The surface this antibody covered was a patch of β-strands and a short loop on a small protein chain from DNA polymerase V of Enterobacterales. It offered a tyrosine, a few aliphatic side chains, and charges of both signs. Every structure and outcome here was computed, and none was measured.

The target sequence was: MPRRSDIPVAFDAAMKRDAAGRYTVTVRDFIHQLTAVNHHFSPSQANAWIRQYKISWRLYEEGEHGFNIYSRYNPN

The starting antibody Fv was: VH: EVQLVESGGGLVQPGGSLRLSCAASGFTYKGRNFHWVRQAPGKGLEWVASINTGVGETSYADSVKGRFTISADTSKNTAYLQMNSLRAEDTAVYYCARSVITVSDGLASAQLLYWGQGTLVTVSS VL: DIQMTQSPSSLSASVGDRVTITCRASQSVGNAVAWYQQKPGSAPSLLIYSSSNLQSGVPSRFSGSRSGTDFTLTISSLQPEDFATYYCQQSHSLSILTFGQGTKVEIK

Numbering runs sequentially along each chain. Antibody residues carry VH or VL, and residues without a prefix belong to the target.

At the start, VH Asn52 hydrogen-bonded to the backbone of Tyr60, while VH Val55 and VH Ile101 packed against that tyrosine. VH Asn33 hydrogen-bonded to Glu61, and salt bridges joined VH Arg32 to Glu62 and VH Glu57 to Arg22. VL met Ala19 and Arg22. At each step, a script changed the best design so far, which I will call the template.

In step one, the VH N52Q + VL L94F variant was predicted to bind far less well than the template. VH Asn52, in CDR-H2, had bonded to the Tyr60 backbone, while VL Leu94, in CDR-L3, had only brushed Arg22 and Tyr60. Glutamine keeps the amide but carries it one carbon farther out, which may have spoiled the bond. The variant could not be placed reliably on the target, and the bulkier phenylalanine may also have contributed.

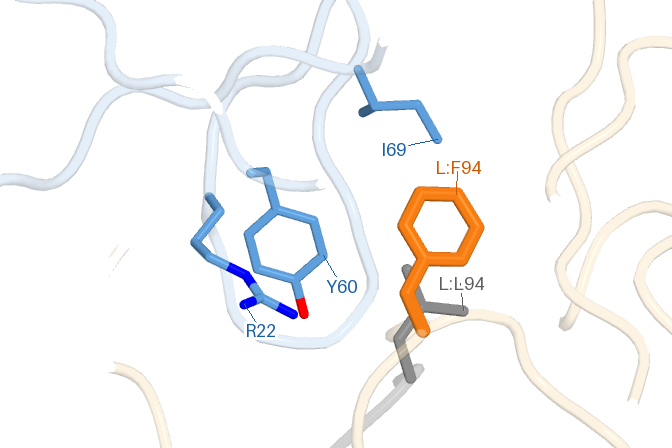
VL L94F beside Arg22, Tyr60 and Ile69, with the old side chain gray, the new one orange and target residues blue. Dashes in these pictures mark polar contacts in a single prediction; the discussion ignores those that don't recur across predictions.

Step two tried VH N33H + I101H, and the computed verdict was detrimental. VH Asn33, in CDR-H1, had bonded to Glu61, and VH Ile101, in CDR-H3, had rested against Tyr60, Glu61 and Ile69. Two polar rings thus arrived around one glutamate. With no dependable structure, I could not say which mattered.

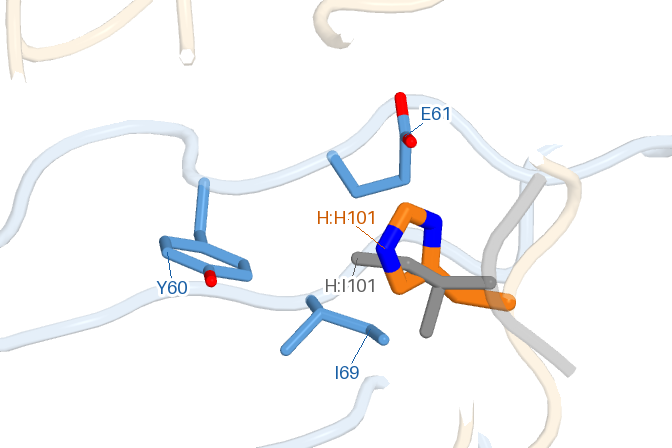
VH I101H with Tyr60, Glu61 and Ile69.

In step three, VH V55F + V103M likely made the antibody neither tighter nor looser. VH Phe55 kept the valine's contact with Tyr60 and added Arg58, Ser71 and Tyr73. In CDR-H3, VH Met103 kept Thr26 but traded Ile69 for Lys16 and Thr24. Meanwhile, VL Ser93 lost its backbone hydrogen bond to Arg22. Larger side chains touched more of the target without a net gain, and the template stayed.

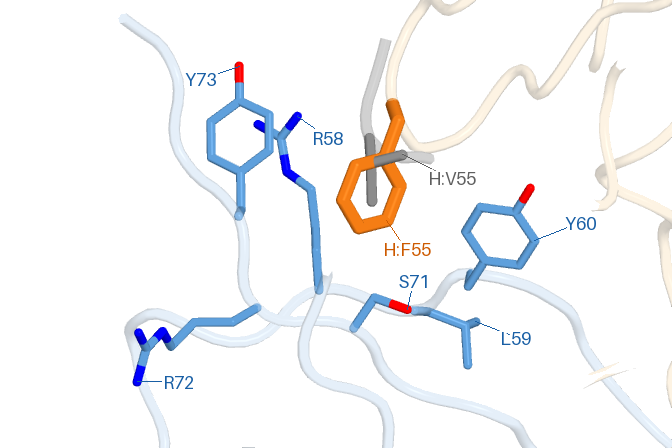
VH V55F among Arg58, Leu59, Tyr60, Ser71, Arg72 and Tyr73.

At step four, predicted binding of VH V55M + S99R + VL H92V fell below the template's. VH Val55 had lain against Tyr60, VL His92 against Ala19, and VH Ser99, at the base of CDR-H3, had grazed Glu61. An arginine near a glutamate sounds attractive, but it needs much more room than serine. Crowding was one possibility, although three changes and an uncertain pose left the cause open.

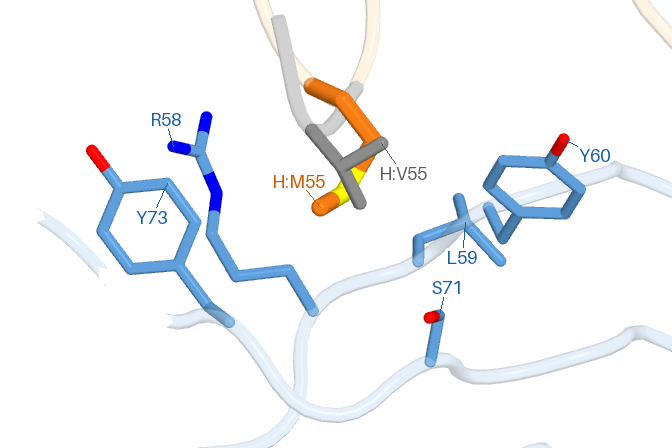
VH V55M near Arg58, Leu59, Tyr60, Ser71 and Tyr73.

Step five brought VH Y29R + N52Y + VL S95V, which was modelled as strongly detrimental. VH Tyr29 had packed against Glu62, and VL Ser95 had hydrogen-bonded to Arg22, something a valine side chain cannot do. The small amide of VH Asn52 also gave way to a large ring. No convincing complex emerged, and the loss of two polar anchors was a plausible reason.

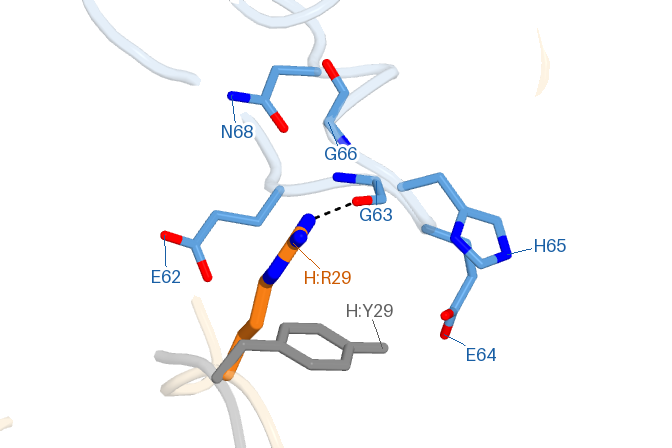
VH Y29R beside Glu62, Gly63, Glu64, His65, Gly66 and Asn68.

In step six, VH N52H alone likely made a much looser binder. Histidine can form hydrogen bonds, yet the model found no settled arrangement for this complex. All three replacements for VH Asn52 were larger, and all accompanied large losses. I inferred that reaching the Tyr60 backbone required asparagine's particular length and shape.

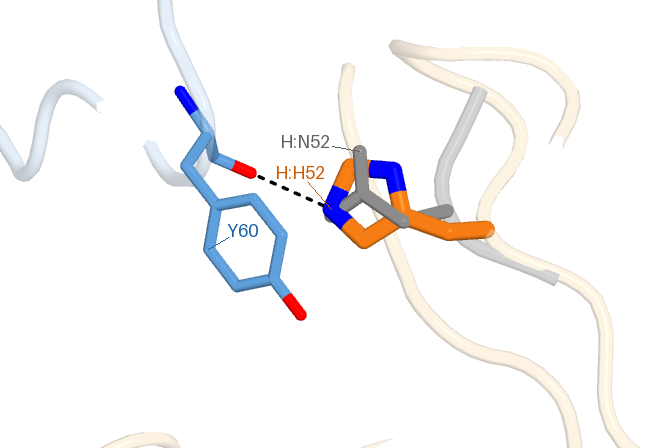
VH N52H next to Tyr60.

For step seven, VH R32T + N33G was predicted to underperform the template by a wide margin. VH Arg32 had stretched along Leu59 through Glu62, pairing with the latter's charge, and VH Asn33 had bonded to Glu61. Threonine is short and neutral, and glycine has no side chain. The pair probably stripped away CDR-H1's hold on the acidic stretch, though the pose was too uncertain to show it.

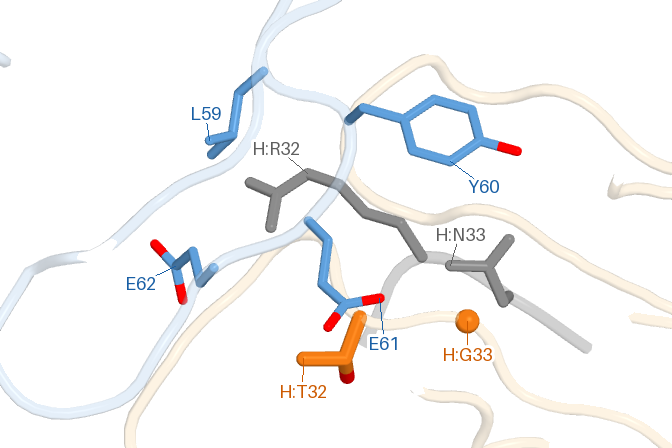
VH R32T + N33G opposite Leu59, Tyr60, Glu61 and Glu62.

Step eight combined VH K30S + I101H + VL H92V, with an unfavorable computed verdict. VH Lys30 had only skimmed Glu61 and Glu62, whereas VH Ile101 and VL His92 had supplied packing, around Ile69 and Ala19 respectively. Both ends of the interface were altered together, and without a trustworthy pose the contacts offered no explanation.

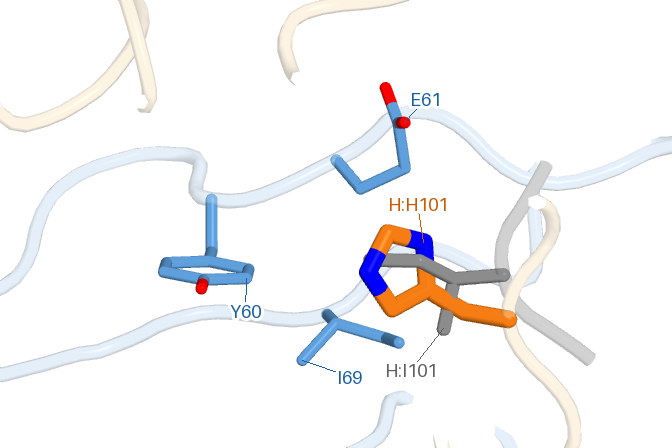
VH I101H facing Tyr60, Glu61 and Ile69.

In step nine, VH S99L + I101H likely loosened binding. A branched hydrophobic group replaced the small serine near Glu61, and a polar ring replaced the isoleucine against Ile69. The complex was again poorly defined. As with arginine earlier, I suspected too much bulk at VH position 99, but this pair could not establish that.

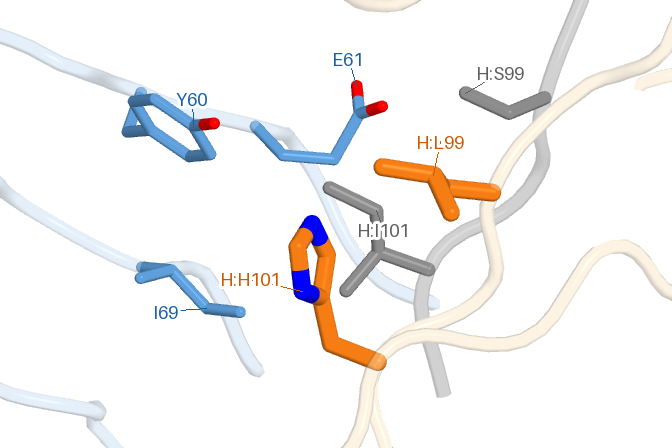
VH S99L + I101H with Tyr60, Glu61 and Ile69.

At step ten, VH R32K + S99A was predicted to outperform the template. VH Lys32 kept the packing on Leu59 and Tyr60, and exchanged arginine's salt bridge to Glu62 for a backbone hydrogen bond with Glu61. VH Ala99 stayed as marginal to Glu61 as serine had been. The slimmer lysine may have let the loop sit better, though the credit belonged to the pair. This became the template.

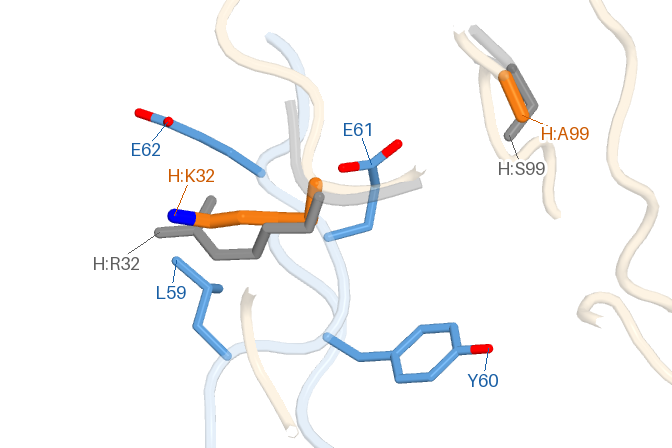
VH R32K + S99A alongside Leu59, Tyr60, Glu61 and Glu62.

Step eleven tested VH N33M + V55L + VL H92N, and the prediction was sharply unfavorable. VH Asn33 now only grazed Tyr60 and Glu61, while VH Val55 and VL His92 still packed on Tyr60 and Ala19. Methionine removed a hydrogen-bonding group from a polar neighborhood, which may have hurt. No reliable structure was available to separate that from the other changes.

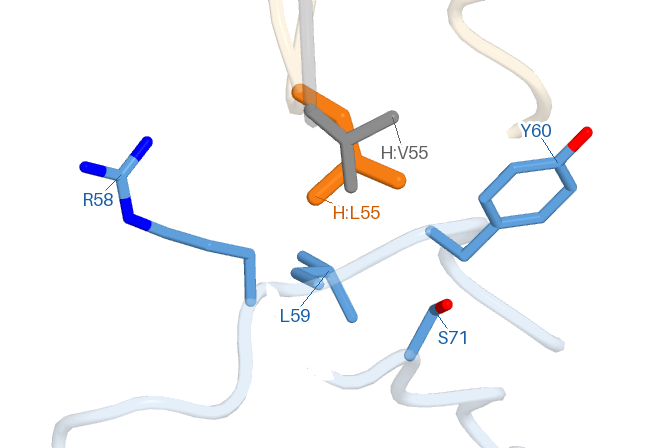
VH V55L near Arg58, Leu59, Tyr60 and Ser71, with the variant laid onto the earlier design's pose.

In step twelve, VH I101H + S109T + VL H92R likely made the antibody far looser. VH Ile101 had been packing on Glu61 and Ile69, and VH Ser109 had no lasting contact. The new VL arginine put a positive charge by Ala19, not far from Arg22. Repulsion was conceivable, but the model could not position this variant with any certainty.

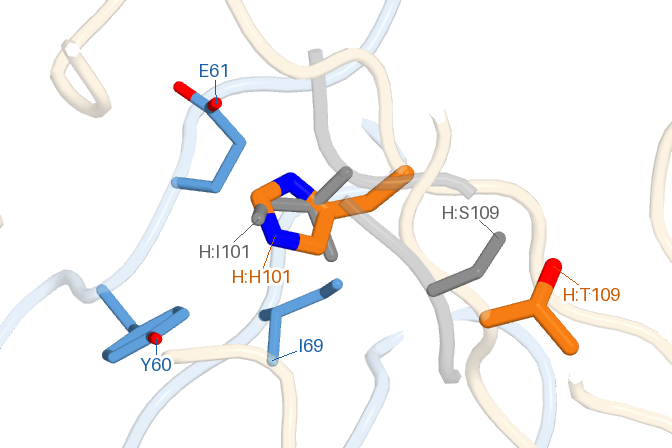
VH I101H + S109T with Tyr60, Glu61 and Ile69.

At step thirteen, predicted binding of VH I101H + S109T also fell far short of the template's. The pose remained unresolved, so the VL arginine had not been necessary for the loss. Either histidine fitted poorly in this setting, or the branched threonine disturbed CDR-H3 from outside the interface, or both.

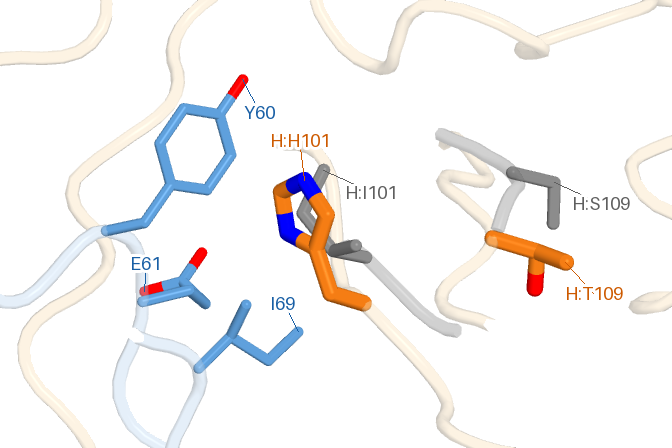
VH I101H + S109T in the vicinity of Tyr60, Glu61 and Ile69.

Step fourteen introduced VH G31A + I101H + A108L, and the computed verdict was beneficial. VH Ala31, like the glycine, hardly met Glu61. VH His101 kept the contacts with Glu61 and Ile69 and added Tyr60. VH Leu108 reached Thr24 and Ile69, where alanine had made no steady contact. Elsewhere, VH Tyr29 gained packing on Glu64, VH Lys32 on Glu61 and VL Leu94 on Tyr60, while VH Glu57 lost its hydrogen bond to Tyr60.

The same histidine had appeared in five losing variants, so its company evidently mattered. Perhaps leucine supplied the hydrophobic cover that made a polar neighbor acceptable, though none of these changes was tested alone. All three went into the template.

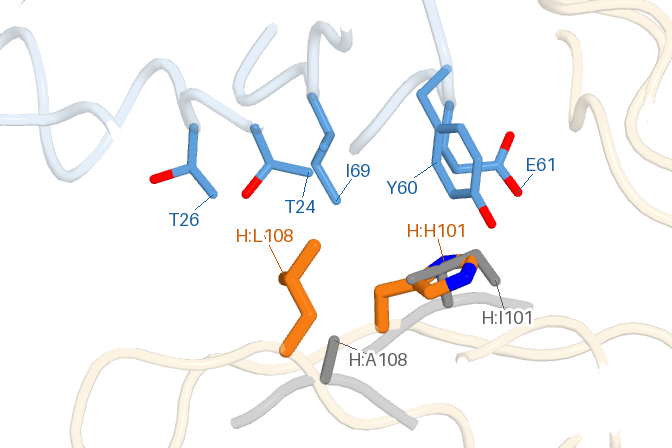
VH I101H + A108L against Thr24, Thr26, Tyr60, Glu61 and Ile69.

In step fifteen, the reversal VH K32R likely made a looser binder. Arginine recovered the Glu62 salt bridge and kept Leu59, but gave up lysine's packing on Tyr60 and Glu61 and its backbone bond to Glu61. VH Tyr29 also let go of Glu64, and VH Lys30 lost a backbone bond to Glu62. One salt bridge apparently could not repay a poorer fit along the loop, and lysine stayed.

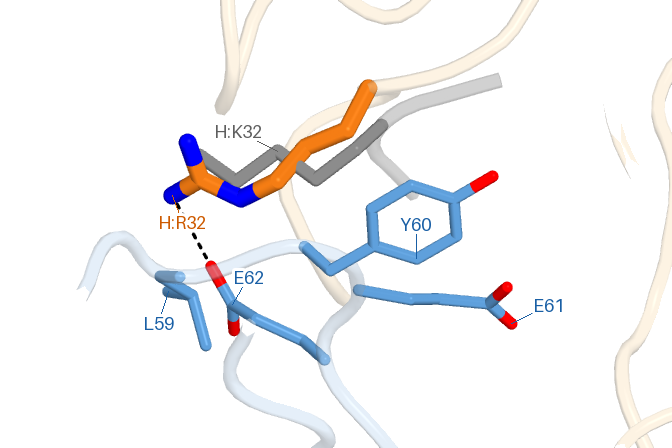
VH K32R beside Leu59, Tyr60, Glu61 and Glu62.

For step sixteen, VH A99L was predicted to bind far more weakly than the template. The alanine had scarcely reached Glu61, yet enlarging it left no credible pose. Serine and alanine had both worked here, while arginine and leucine appeared only in losses. I inferred a tight space at the base of CDR-H3, where bulk might distort the antibody itself.

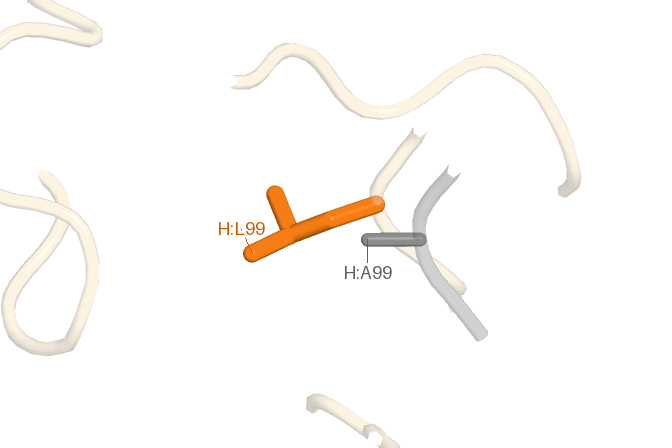
VH A99L, with no target residue close enough to be drawn.

Step seventeen made VH Y29I + K30S + G56D, with a favorable computed verdict. VH Ile29 gave up tyrosine's packing on Glu62, Gly63 and Glu64, and VH Ser30 lost the backbone bond to Glu62. Instead, VH Ala31 settled against Leu59 and Glu61 and bonded to Glu62, backbone to backbone. VH Lys32 released Leu59, Tyr60 and its backbone bond to Glu61.

In CDR-H2, VH Asp56 formed a salt bridge with Arg58, where glycine had made no lasting contact. The new charge pair and the reseated CDR-H1 could each have helped, and all three changes were carried forward.

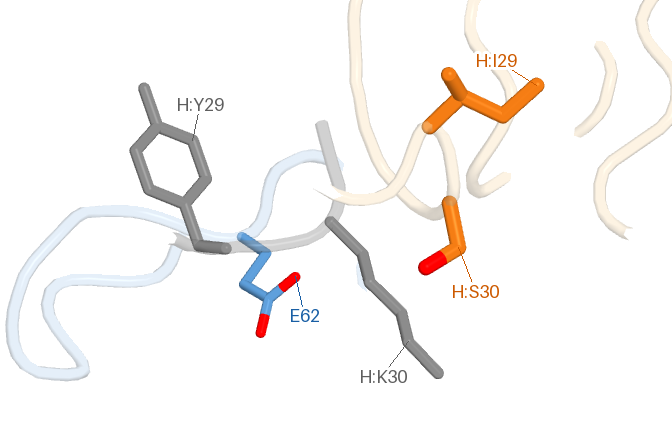
VH Y29I + K30S near Glu62, with the old binder laid onto the new pose.

In step eighteen, VH N33Q likely made the antibody tighter. Asparagine had been hydrogen-bonding to Glu61, whereas glutamine bonded to Tyr60, and VH Val55 gained a backbone bond to Arg58. The extra carbon seemed to deliver the amide to a better partner. Histidine, glycine and methionine had lacked that amide, though each came with other changes. Glutamine was kept.

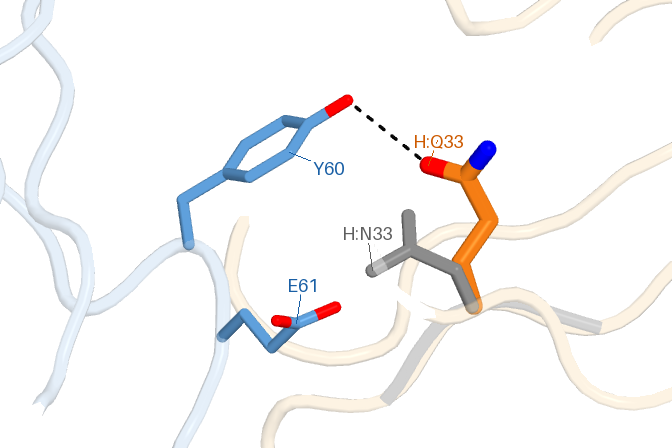
VH N33Q with Tyr60 and Glu61.

That design was the best overall, with a confidently modelled interface and predicted binding far better than the start's. It carried VH Y29I + K30S + G31A + R32K + N33Q + G56D + S99A + I101H + A108L, and VL was unchanged.

Its sequence was: VH: EVQLVESGGGLVQPGGSLRLSCAASGFTISAKQFHWVRQAPGKGLEWVASINTGVDETSYADSVKGRFTISADTSKNTAYLQMNSLRAEDTAVYYCARAVHTVSDGLLSAQLLYWGQGTLVTVSS VL: DIQMTQSPSSLSASVGDRVTITCRASQSVGNAVAWYQQKPGSAPSLLIYSSSNLQSGVPSRFSGSRSGTDFTLTISSLQPEDFATYYCQQSHSLSILTFGQGTKVEIK

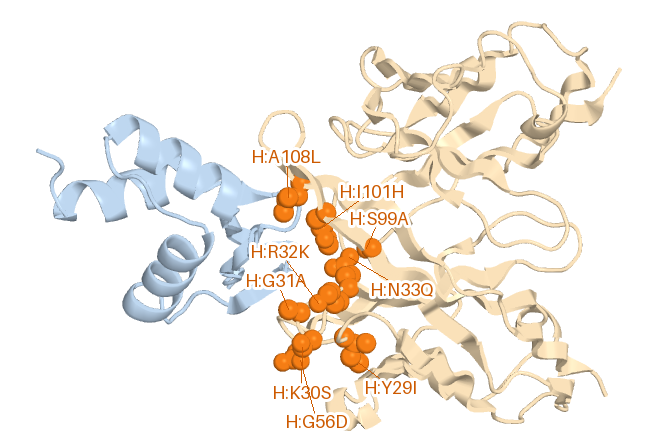
The whole final complex, with the target pale blue, the binder pale orange, and side chains that differ from the start as orange spheres.

So what did this target want? The predictions favored a close fit along Arg58 through Glu62, centered on Tyr60. That meant amides of the right length, asparagine at VH 52 and glutamine at VH 33, with VH Val55 and VL Leu94 packed against the tyrosine. They favored a small alanine at VH 31, allowing backbone pairing with Glu62, and lysine over arginine at VH 32, where it finally formed its own Glu62 salt bridge. Acidic side chains at VH 56 and 57 answered Arg58 and Arg22, while VL His92 and VL Ser93 held Ala19 and Arg22. Histidine at VH 101, which ended up hydrogen-bonded to Glu61, was favored only alongside VH Ala31 and the hydrophobic VH Leu108 on Thr24 and Ile69.

The predictions argued against enlarging VH 52, putting bulk at VH 99, or stripping the polar side chains from VH 32 and 33 together. Larger hydrophobic groups at VH 55 and 103 brought no computed advantage, even when they touched more of the target.